Researcher: The target is a glycosyl transferase from Micrococcales.

Target sequence: MFRRVRQGLGDRQPEVLVIVPCYNYGRYLESCVVSLLSQKGVSVRVHILDDASTDGSDEAAQAMADRDPRVQVTLHPSNRGHIATYNEGLVAADSDYVVLLSADDMLAPGALARATDLMGAFPSVGLVYGHPQAFESEPAPETGRLRNWSIWQGDRWIAAQCRRGLSIISSPEAVVRTSVQHRVGYYNPELPHSGDLEMWLRIADVSGVGRINGVDQAYRRVHPASMMSTNYGTLQADLEHRVRAYESFFAGTALGTTRSEQLRRVVIRRMAAEALEWSAASCQAGNVPVDEIDKAVSFALEIYPEAASSPAYMDYQYRSGSAGTPDLAMAVGAWRGSIQRDFGPRLRWRQWRRYGI

Starting minibinder: MSLRERVLEALKNNGIVVVKDPNDDDDDDEEDEKHFKEIVRQALDQLEGDLEDSDSSDSESLEEDIDLLKEYLEETESE

Here is the predicted structure of the unmutated complex.
Amino acid sequence: MFRRVRQGLGDRQPEVLVIVPCYNYGRYLESCVVSLLSQKGVSVRVHILDDASTDGSDEAAQAMADRDPRVQVTLHPSNRGHIATYNEGLVAADSDYVVLLSADDMLAPGALARATDLMGAFPSVGLVYGHPQAFESEPAPETGRLRNWSIWQGDRWIAAQCRRGLSIISSPEAVVRTSVQHRVGYYNPELPHSGDLEMWLRIADVSGVGRINGVDQAYRRVHPASMMSTNYGTLQADLEHRVRAYESFFAGTALGTTRSEQLRRVVIRRMAAEALEWSAASCQAGNVPVDEIDKAVSFALEIYPEAASSPAYMDYQYRSGSAGTPDLAMAVGAWRGSIQRDFGPRLRWRQWRRYGI
Amino acid sequence: MSLRERVLEALKNNGIVVVKDPNDDDDDDEEDEKHFKEIVRQALDQLEGDLEDSDSSDSESLEEDIDLLKEYLEETESE
Repeated sequence: MFRRVRQGLGDRQPEVLVIVPCYNYGRYLESCVVSLLSQKGVSVRVHILDDASTDGSDEAAQAMADRDPRVQVTLHPSNRGHIATYNEGLVAADSDYVVLLSADDMLAPGALARATDLMGAFPSVGLVYGHPQAFESEPAPETGRLRNWSIWQGDRWIAAQCRRGLSIISSPEAVVRTSVQHRVGYYNPELPHSGDLEMWLRIADVSGVGRINGVDQAYRRVHPASMMSTNYGTLQADLEHRVRAYESFFAGTALGTTRSEQLRRVVIRRMAAEALEWSAASCQAGNVPVDEIDKAVSFALEIYPEAASSPAYMDYQYRSGSAGTPDLAMAVGAWRGSIQRDFGPRLRWRQWRRYGI
Repeated sequence: MSLRERVLEALKNNGIVVVKDPNDDDDDDEEDEKHFKEIVRQALDQLEGDLEDSDSSDSESLEEDIDLLKEYLEETESE
């Protein structure tokens, strides 16, 4: 029986604390907070933590707290960094559910009620997410509706995350059961990047994971500068951060030795393939410095030497000309690699975007 | 049991539960079937990945579940 199927049954509304870390995003802060205060079917509280902004965010945050008693503000006297700020809010959470939402993002209408309905019906679920709509200026109008819930056992979800390599969850769409958050801990200060990926894995290690299908849960702001290909000129560094996040997770996991070793191999293989796929595409496009491509290939072979026998590596060799004059076998291998590069991730992304995993 | 119900049970036995929205009174059964097929396709990909990674004695049960999901997709696509 679903906990919150009918409002008139006398059950209290679920309480949700939304933690909004803010650093020089004052221009977006009002839109963010309005999206939270407009959530229906839940008792929402908002905690803005301003990390010593210099753009008037402190005044904007205080004005919102003055207008609505559900808004609380903490102003740091000096910058403490994003992880310390996240953890300050998360440690203090005393609600049924907790959300960490960047000040430049928003929640879709009904997102919290949909997520808390699932977690109310399934007490073993510690994390719920859904589709995050990317936007630049304004989110596109929502035309979808809730169709169903998908619910995974945590080990199942961890395996899917390892097979993807790149984080399934973008952050703004995630709602966490507060008791589970406290049980697993918070952001690891030794992981300045991909800390959220590592935290989702820890949550899934002790709880089920749910997804809201058919409708957007969050609106993720995309900044024009972050869309440039030069933002990925250090793919090796991004992959290194993700490797460290997975290693950190596996060091403490409850999965057991055999399962951990299997999944480590799966994710390392996936990340090596990602590097090689990017390298082959970059060779084909011809607009990336050769030394950046060489770094990515070296990284792939360092973390997973068996990648040298993969279709992705043959595709790279063919596009780069590094193996000399190609023969038929190399051309076939390169063709298989190009198909995997062009259609595999793209098809998976389309499925993920709409129906989840 | 219907084929769909057998698929739902196979998914559950593999740690995947799909729950239709209990408040959805929409008559668009074709769209609901489309959504379910996509979930089945995604689950099939996950189970095939399990089979590739498996050193376990449970591979026969997993292969039976994979065959069932494939049967569902084939049967419903020919309609």

Modeller: Every structure and effect on binding here is a computational prediction, not a measurement.

Researcher: What does Asp50Glu do in the binder's second helix?

Modeller: Asp50 forms salt bridges with the target's Arg156 and Arg163. The mutant is expected to be a stronger binder, and the mutation is carried forward. Glu50 keeps the Arg156 bridge but not the other. Arg156 also gains a backbone hydrogen bond from binder Gln46 and loses contact with binder Ile16. The longer acid may let the helix settle more favorably.

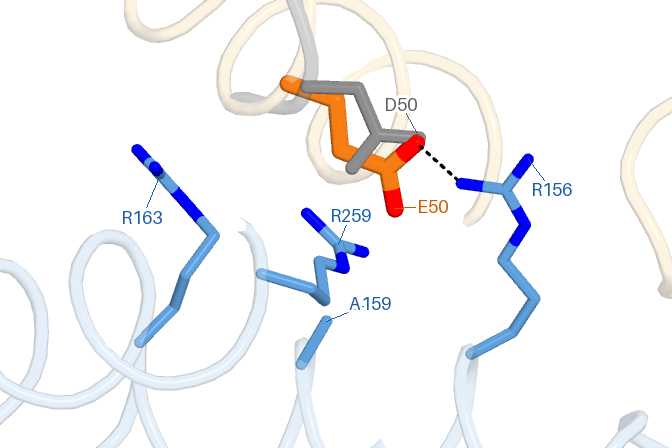
Asp50Glu, with the old side chain gray, the new one orange, and target Arg156, Arg163 and Arg259 blue. Throughout, dashed lines are the polar contacts of just the one model drawn; some don't hold up in repeat predictions, and the text doesn't count them.

Researcher: And Val19Leu, in the binder's strand?

Modeller: Val19 pairs backbone to backbone with target Trp149 and rests against that residue and Phe122. This mutant scores far below the best design so far, and no reliable binding arrangement emerges. Valine's branching near the backbone favors strands, so leucine may unsettle the pairing.

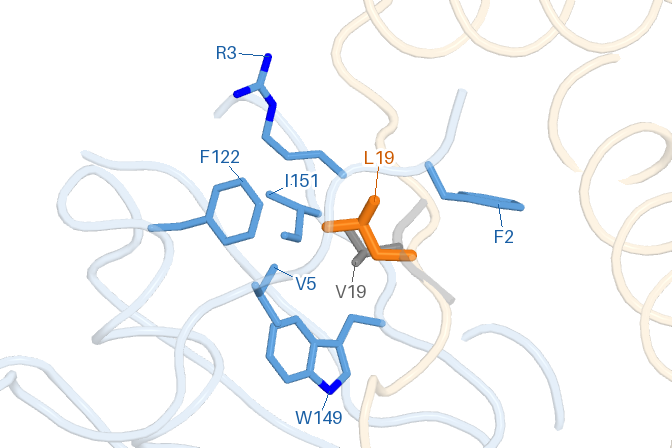
Val19Leu with target Phe2, Phe122, Trp149 and Ile151.

Researcher: What about Glu38Asp, in the second helix?

Modeller: Glu38 lies against target Tyr355. The mutant is expected to be a much weaker binder. Asp38 makes no lasting target contact, perhaps because it is too short; aspartate also suits helices less well.

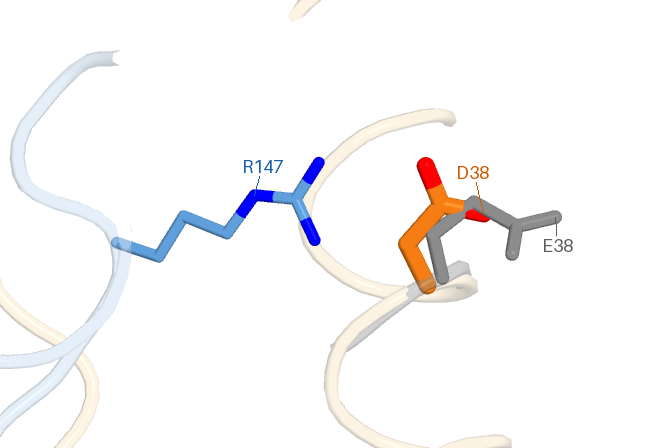
Glu38Asp with target Arg147, the old binder overlaid on the new pose.

Researcher: What happens with Gly49Arg, further along that helix?

Modeller: Gly49's backbone hydrogen-bonds to target Arg163. The mutant scores far below the best design so far. The binder sits differently, with Arg49 against target Gln351. A bulky positive side chain probably fits poorly beside the target's arginines.

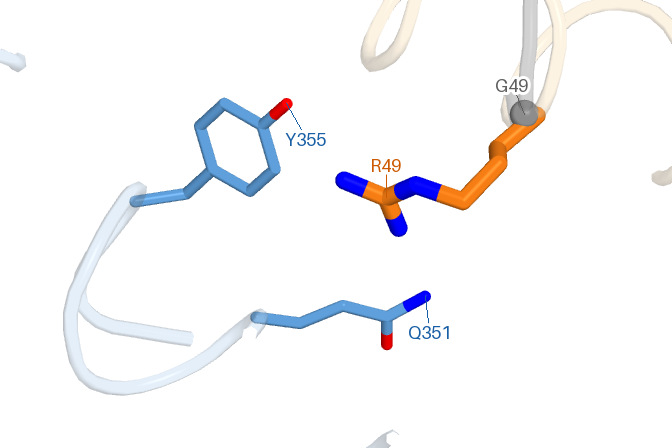
Gly49Arg with target Gln351 and Tyr355, the old binder overlaid on the new pose.

Researcher: And Asp24Asn, in the loop after the strand?

Modeller: Asp24 makes a salt bridge with target Arg145. This mutant is expected to be a stronger binder, so Asn24 joins Glu50 in the best design so far. Asn24 gives up the bridge, hydrogen-bonds to the backbone of target Leu146 and Arg147, and nestles against Leu146. Binder Glu50 also gains a bridge to target Arg259. An amide can donate hydrogen bonds as well as accept them, which likely suits this exposed backbone.

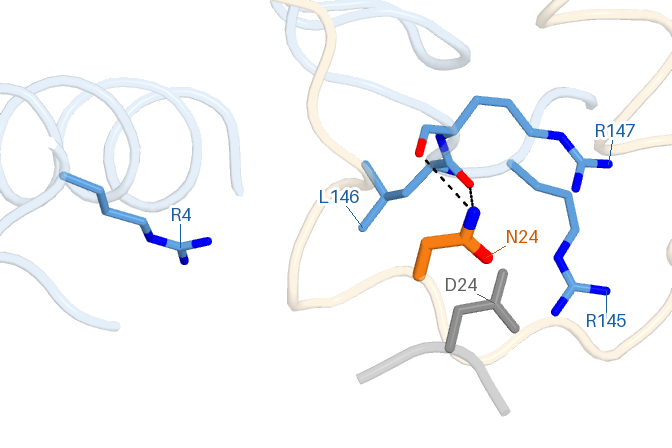
Asp24Asn with target Arg145, Leu146 and Arg147.

Researcher: How does His35Val fare in the second helix?

Modeller: His35 leans on target Arg147 and Tyr355. The mutant scores below the best design so far. Val35 touches both, and binder Val19 gains contacts with target Phe122 and Trp149. However, binder Asp21 loses its hold on Trp149, and Asn24 its hydrogen bond to target Leu146. Those loop losses may outweigh the gains.

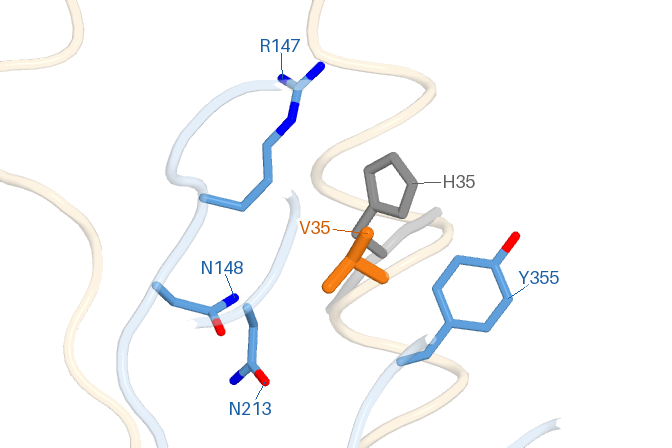
His35Val with target Arg147, Asn148 and Tyr355.

Researcher: What about Lys20Val, in the strand?

Modeller: Lys20 only grazes target Arg147 and Asn148. A weaker binder is expected. Val20 is just as peripheral, but binder Val18 parts from target Asn148, and binder Asp21 from target Trp149. Despite some new contacts nearby, the mutation seems to do indirect harm.

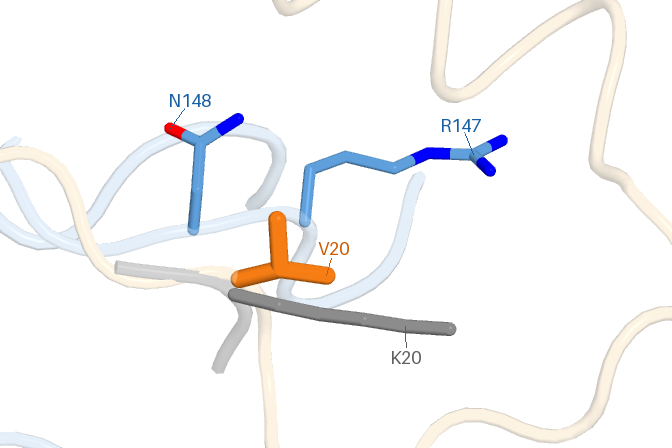
Lys20Val with target Arg147 and Asn148.

Researcher: And His35Phe?

Modeller: This replaces the histidine lying against target Arg147 and Tyr355, and it scores far below the best design so far. Phe35 keeps both neighbors and adds target Gly214, yet the binder's loop loses the Asp21 and Asn24 bonds that it lost with valine. Both replacements are nonpolar, so histidine's polarity or shape may matter.

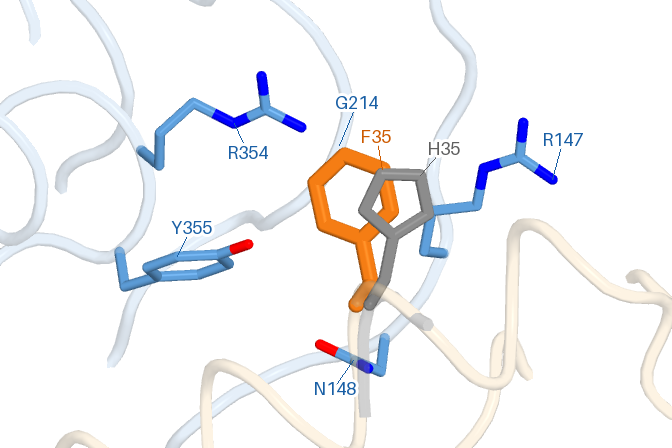
His35Phe with target Arg147, Gly214 and Tyr355.

Researcher: What does Val17Ile do in the strand?

Modeller: Val17 touches target Phe2 and pairs with the backbone of Ile151. The mutant scores about level with the best design so far, and valine stays. Ile17 loses the Phe2 contact but preserves the pairing, which is probably the more important interaction.

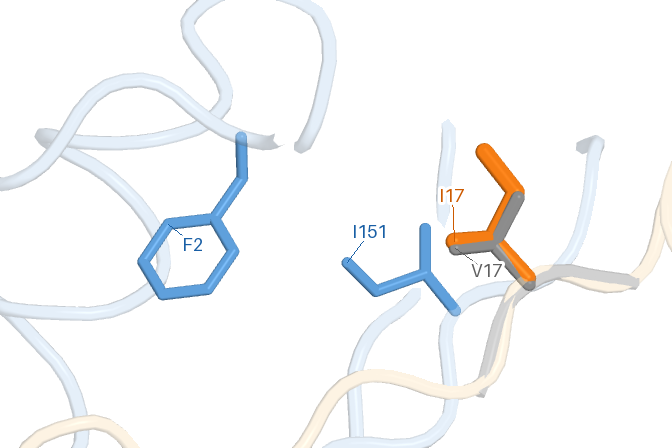
Val17Ile with target Phe2 and Ile151.

Researcher: How about Lys20Trp?

Modeller: The lysine has only glancing contact with target Arg147 and Asn148. This mutant is expected to be a weaker binder. Trp20 engages them no further, while binder Asp21 and Pro22 lose contact with target Trp149, although binder Val19 gains it. As with valine, a hydrophobic residue here may disturb the adjoining loop.

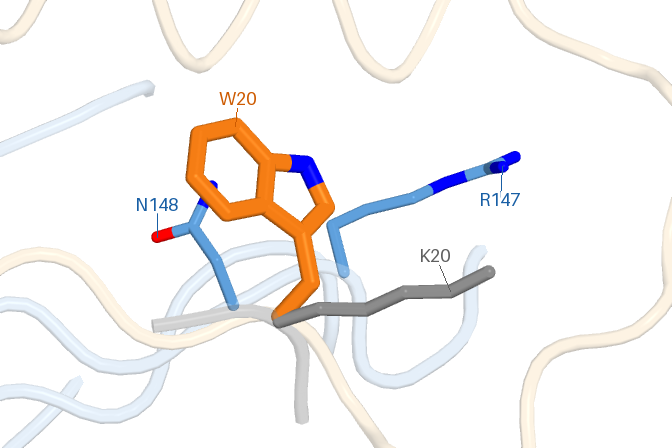
Lys20Trp with target Arg147 and Asn148.

Researcher: And Ile16Phe, at the start of the strand?

Modeller: Ile16 sits against target Trp152. The mutant scores far below the best design so far. Its placement is too uncertain to assign contacts, but the rigid ring may not fit where isoleucine does.

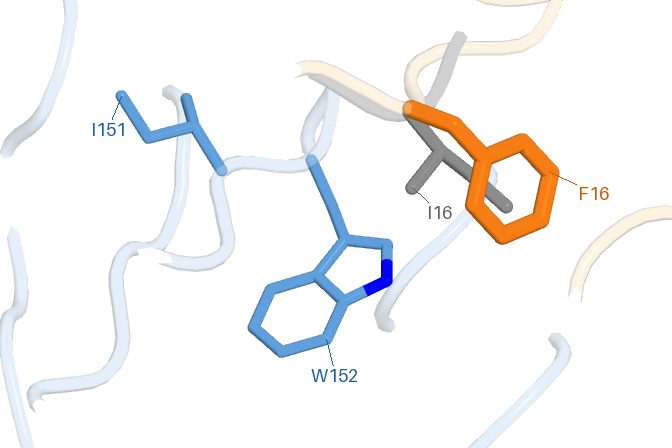
Ile16Phe with target Ile151 and Trp152.

Researcher: What comes of Asp53Glu, in the second helix?

Modeller: Asp53 bridges to target Arg163 and Arg269, touches Val266, and hydrogen-bonds through its backbone to Gln262. Predicted binding is about the same, so the mutation is not kept. Glu53 retains these partners except Arg163, suggesting that bridge is dispensable.

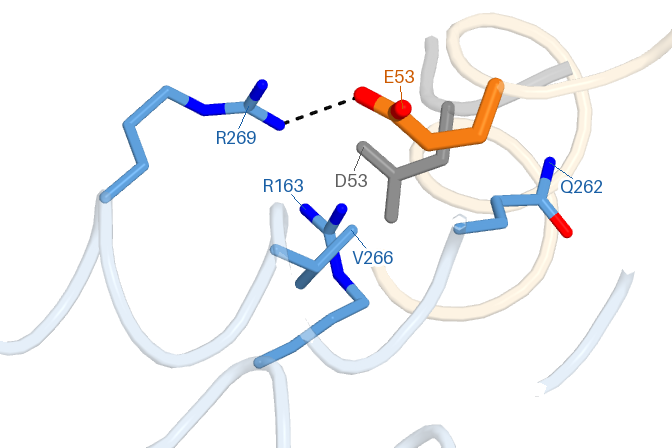
Asp53Glu with target Arg163, Gln262, Val266 and Arg269.

Researcher: And Arg41Val, in the same helix?

Modeller: Arg41 has no stable partner on the target. The mutant scores on a par with the best design so far and is set aside. Val41 finds no partner either. Binder Glu38 gains bonds to target Arg354 and Tyr355, without evident benefit.

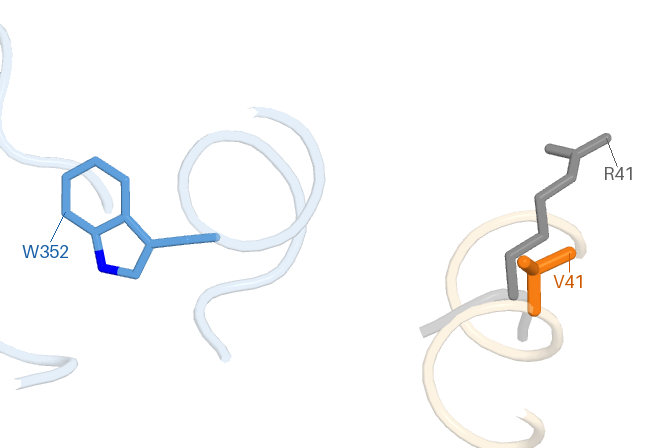
Arg41Val with target Trp352.

Researcher: What about Arg41Met?

Modeller: It replaces the same unengaged arginine, and expected binding is essentially unchanged, so Arg41 remains. Met41 also makes no persistent contact, so this position probably contributes little to the interface.

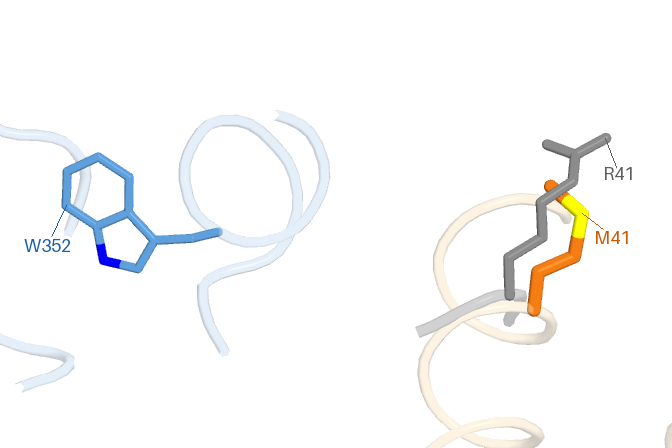
Arg41Met with target Trp352.

Researcher: How does Asp53Trp fare?

Modeller: It removes the acid that pairs with target Arg163 and Arg269. The mutant scores about the same as the best design so far and is not adopted. Trp53 lies against target Gln262, Arg265 and Val266, while binder Asp45 and Glu52 take over the bridges to Arg163 and Arg269, respectively. These neighboring acids may compensate for the lost charge.

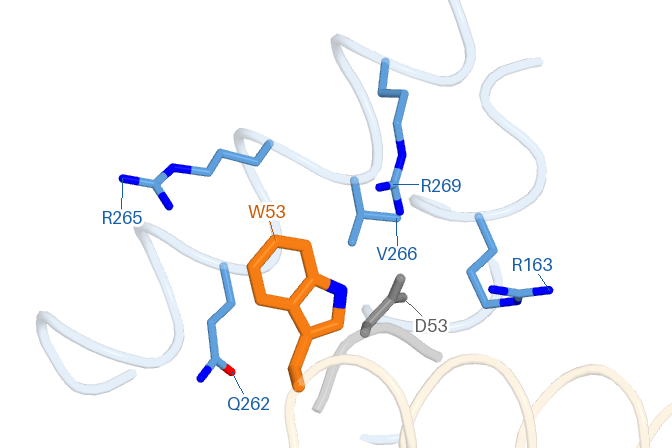
Asp53Trp with target Arg163, Gln262, Arg265, Val266 and Arg269.

Researcher: And Gln42Gly, also in the second helix?

Modeller: Gln42 contacts target Trp352 and Ile357 and hydrogen-bonds to the latter's backbone. The mutant is expected to bind about equally well, and glutamine stays. Gly42 merely brushes target Gln351 and Ile357. Binder Ile39 trades target Asn148 for Ile357, which may compensate in part, though the contacts do not fully explain the tolerance.

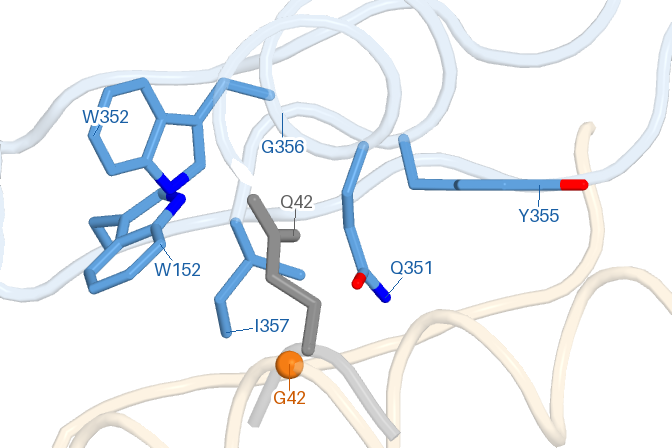
Gln42Gly with target Gln351, Trp352 and Ile357.

Researcher: Which design is best overall?

Modeller: The one carrying Asp50Glu and Asp24Asn. It scores far above the starting design, and its interface is predicted with confidence.

Final sequence: MSLRERVLEALKNNGIVVVKDPNNDDDDDEEDEKHFKEIVRQALDQLEGELEDSDSSDSESLEEDIDLLKEYLEETESE

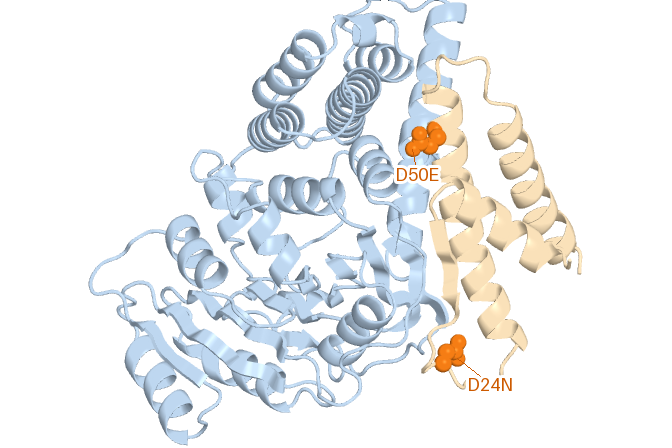
The final complex, with the target pale blue, the binder pale orange, and the Asp24Asn and Asp50Glu side chains as orange spheres.

Researcher: What does this target want from a binder?

Modeller: The predictions favor a binder segment running from Gly15 to Asp21 that pairs backbone to backbone with target residues Arg147 to Gln153. Compact side chains branched near the backbone suit it: isoleucine at 16, valine or isoleucine at 17, and valine at 19. In the following loop, they favor a neutral amide at 24 that bonds to the target's backbone, and Asp21 held against target Trp149. That hold is lost in every mutant at Lys20 or His35, so both polar residues are best kept.

The binder's second helix meets a patch of target arginines, where the predictions favor glutamate over aspartate at 50 and tiny glycine over arginine at 49. Binder positions 41, 42 and 53 tolerate the replacements tried, even though the latter two make appealing contacts.

The changes to avoid, by these predictions, are phenylalanine at 16, leucine at 19, hydrophobic residues at 20 or 35, a shortened acid at 38, and a bulky positive side chain at 49.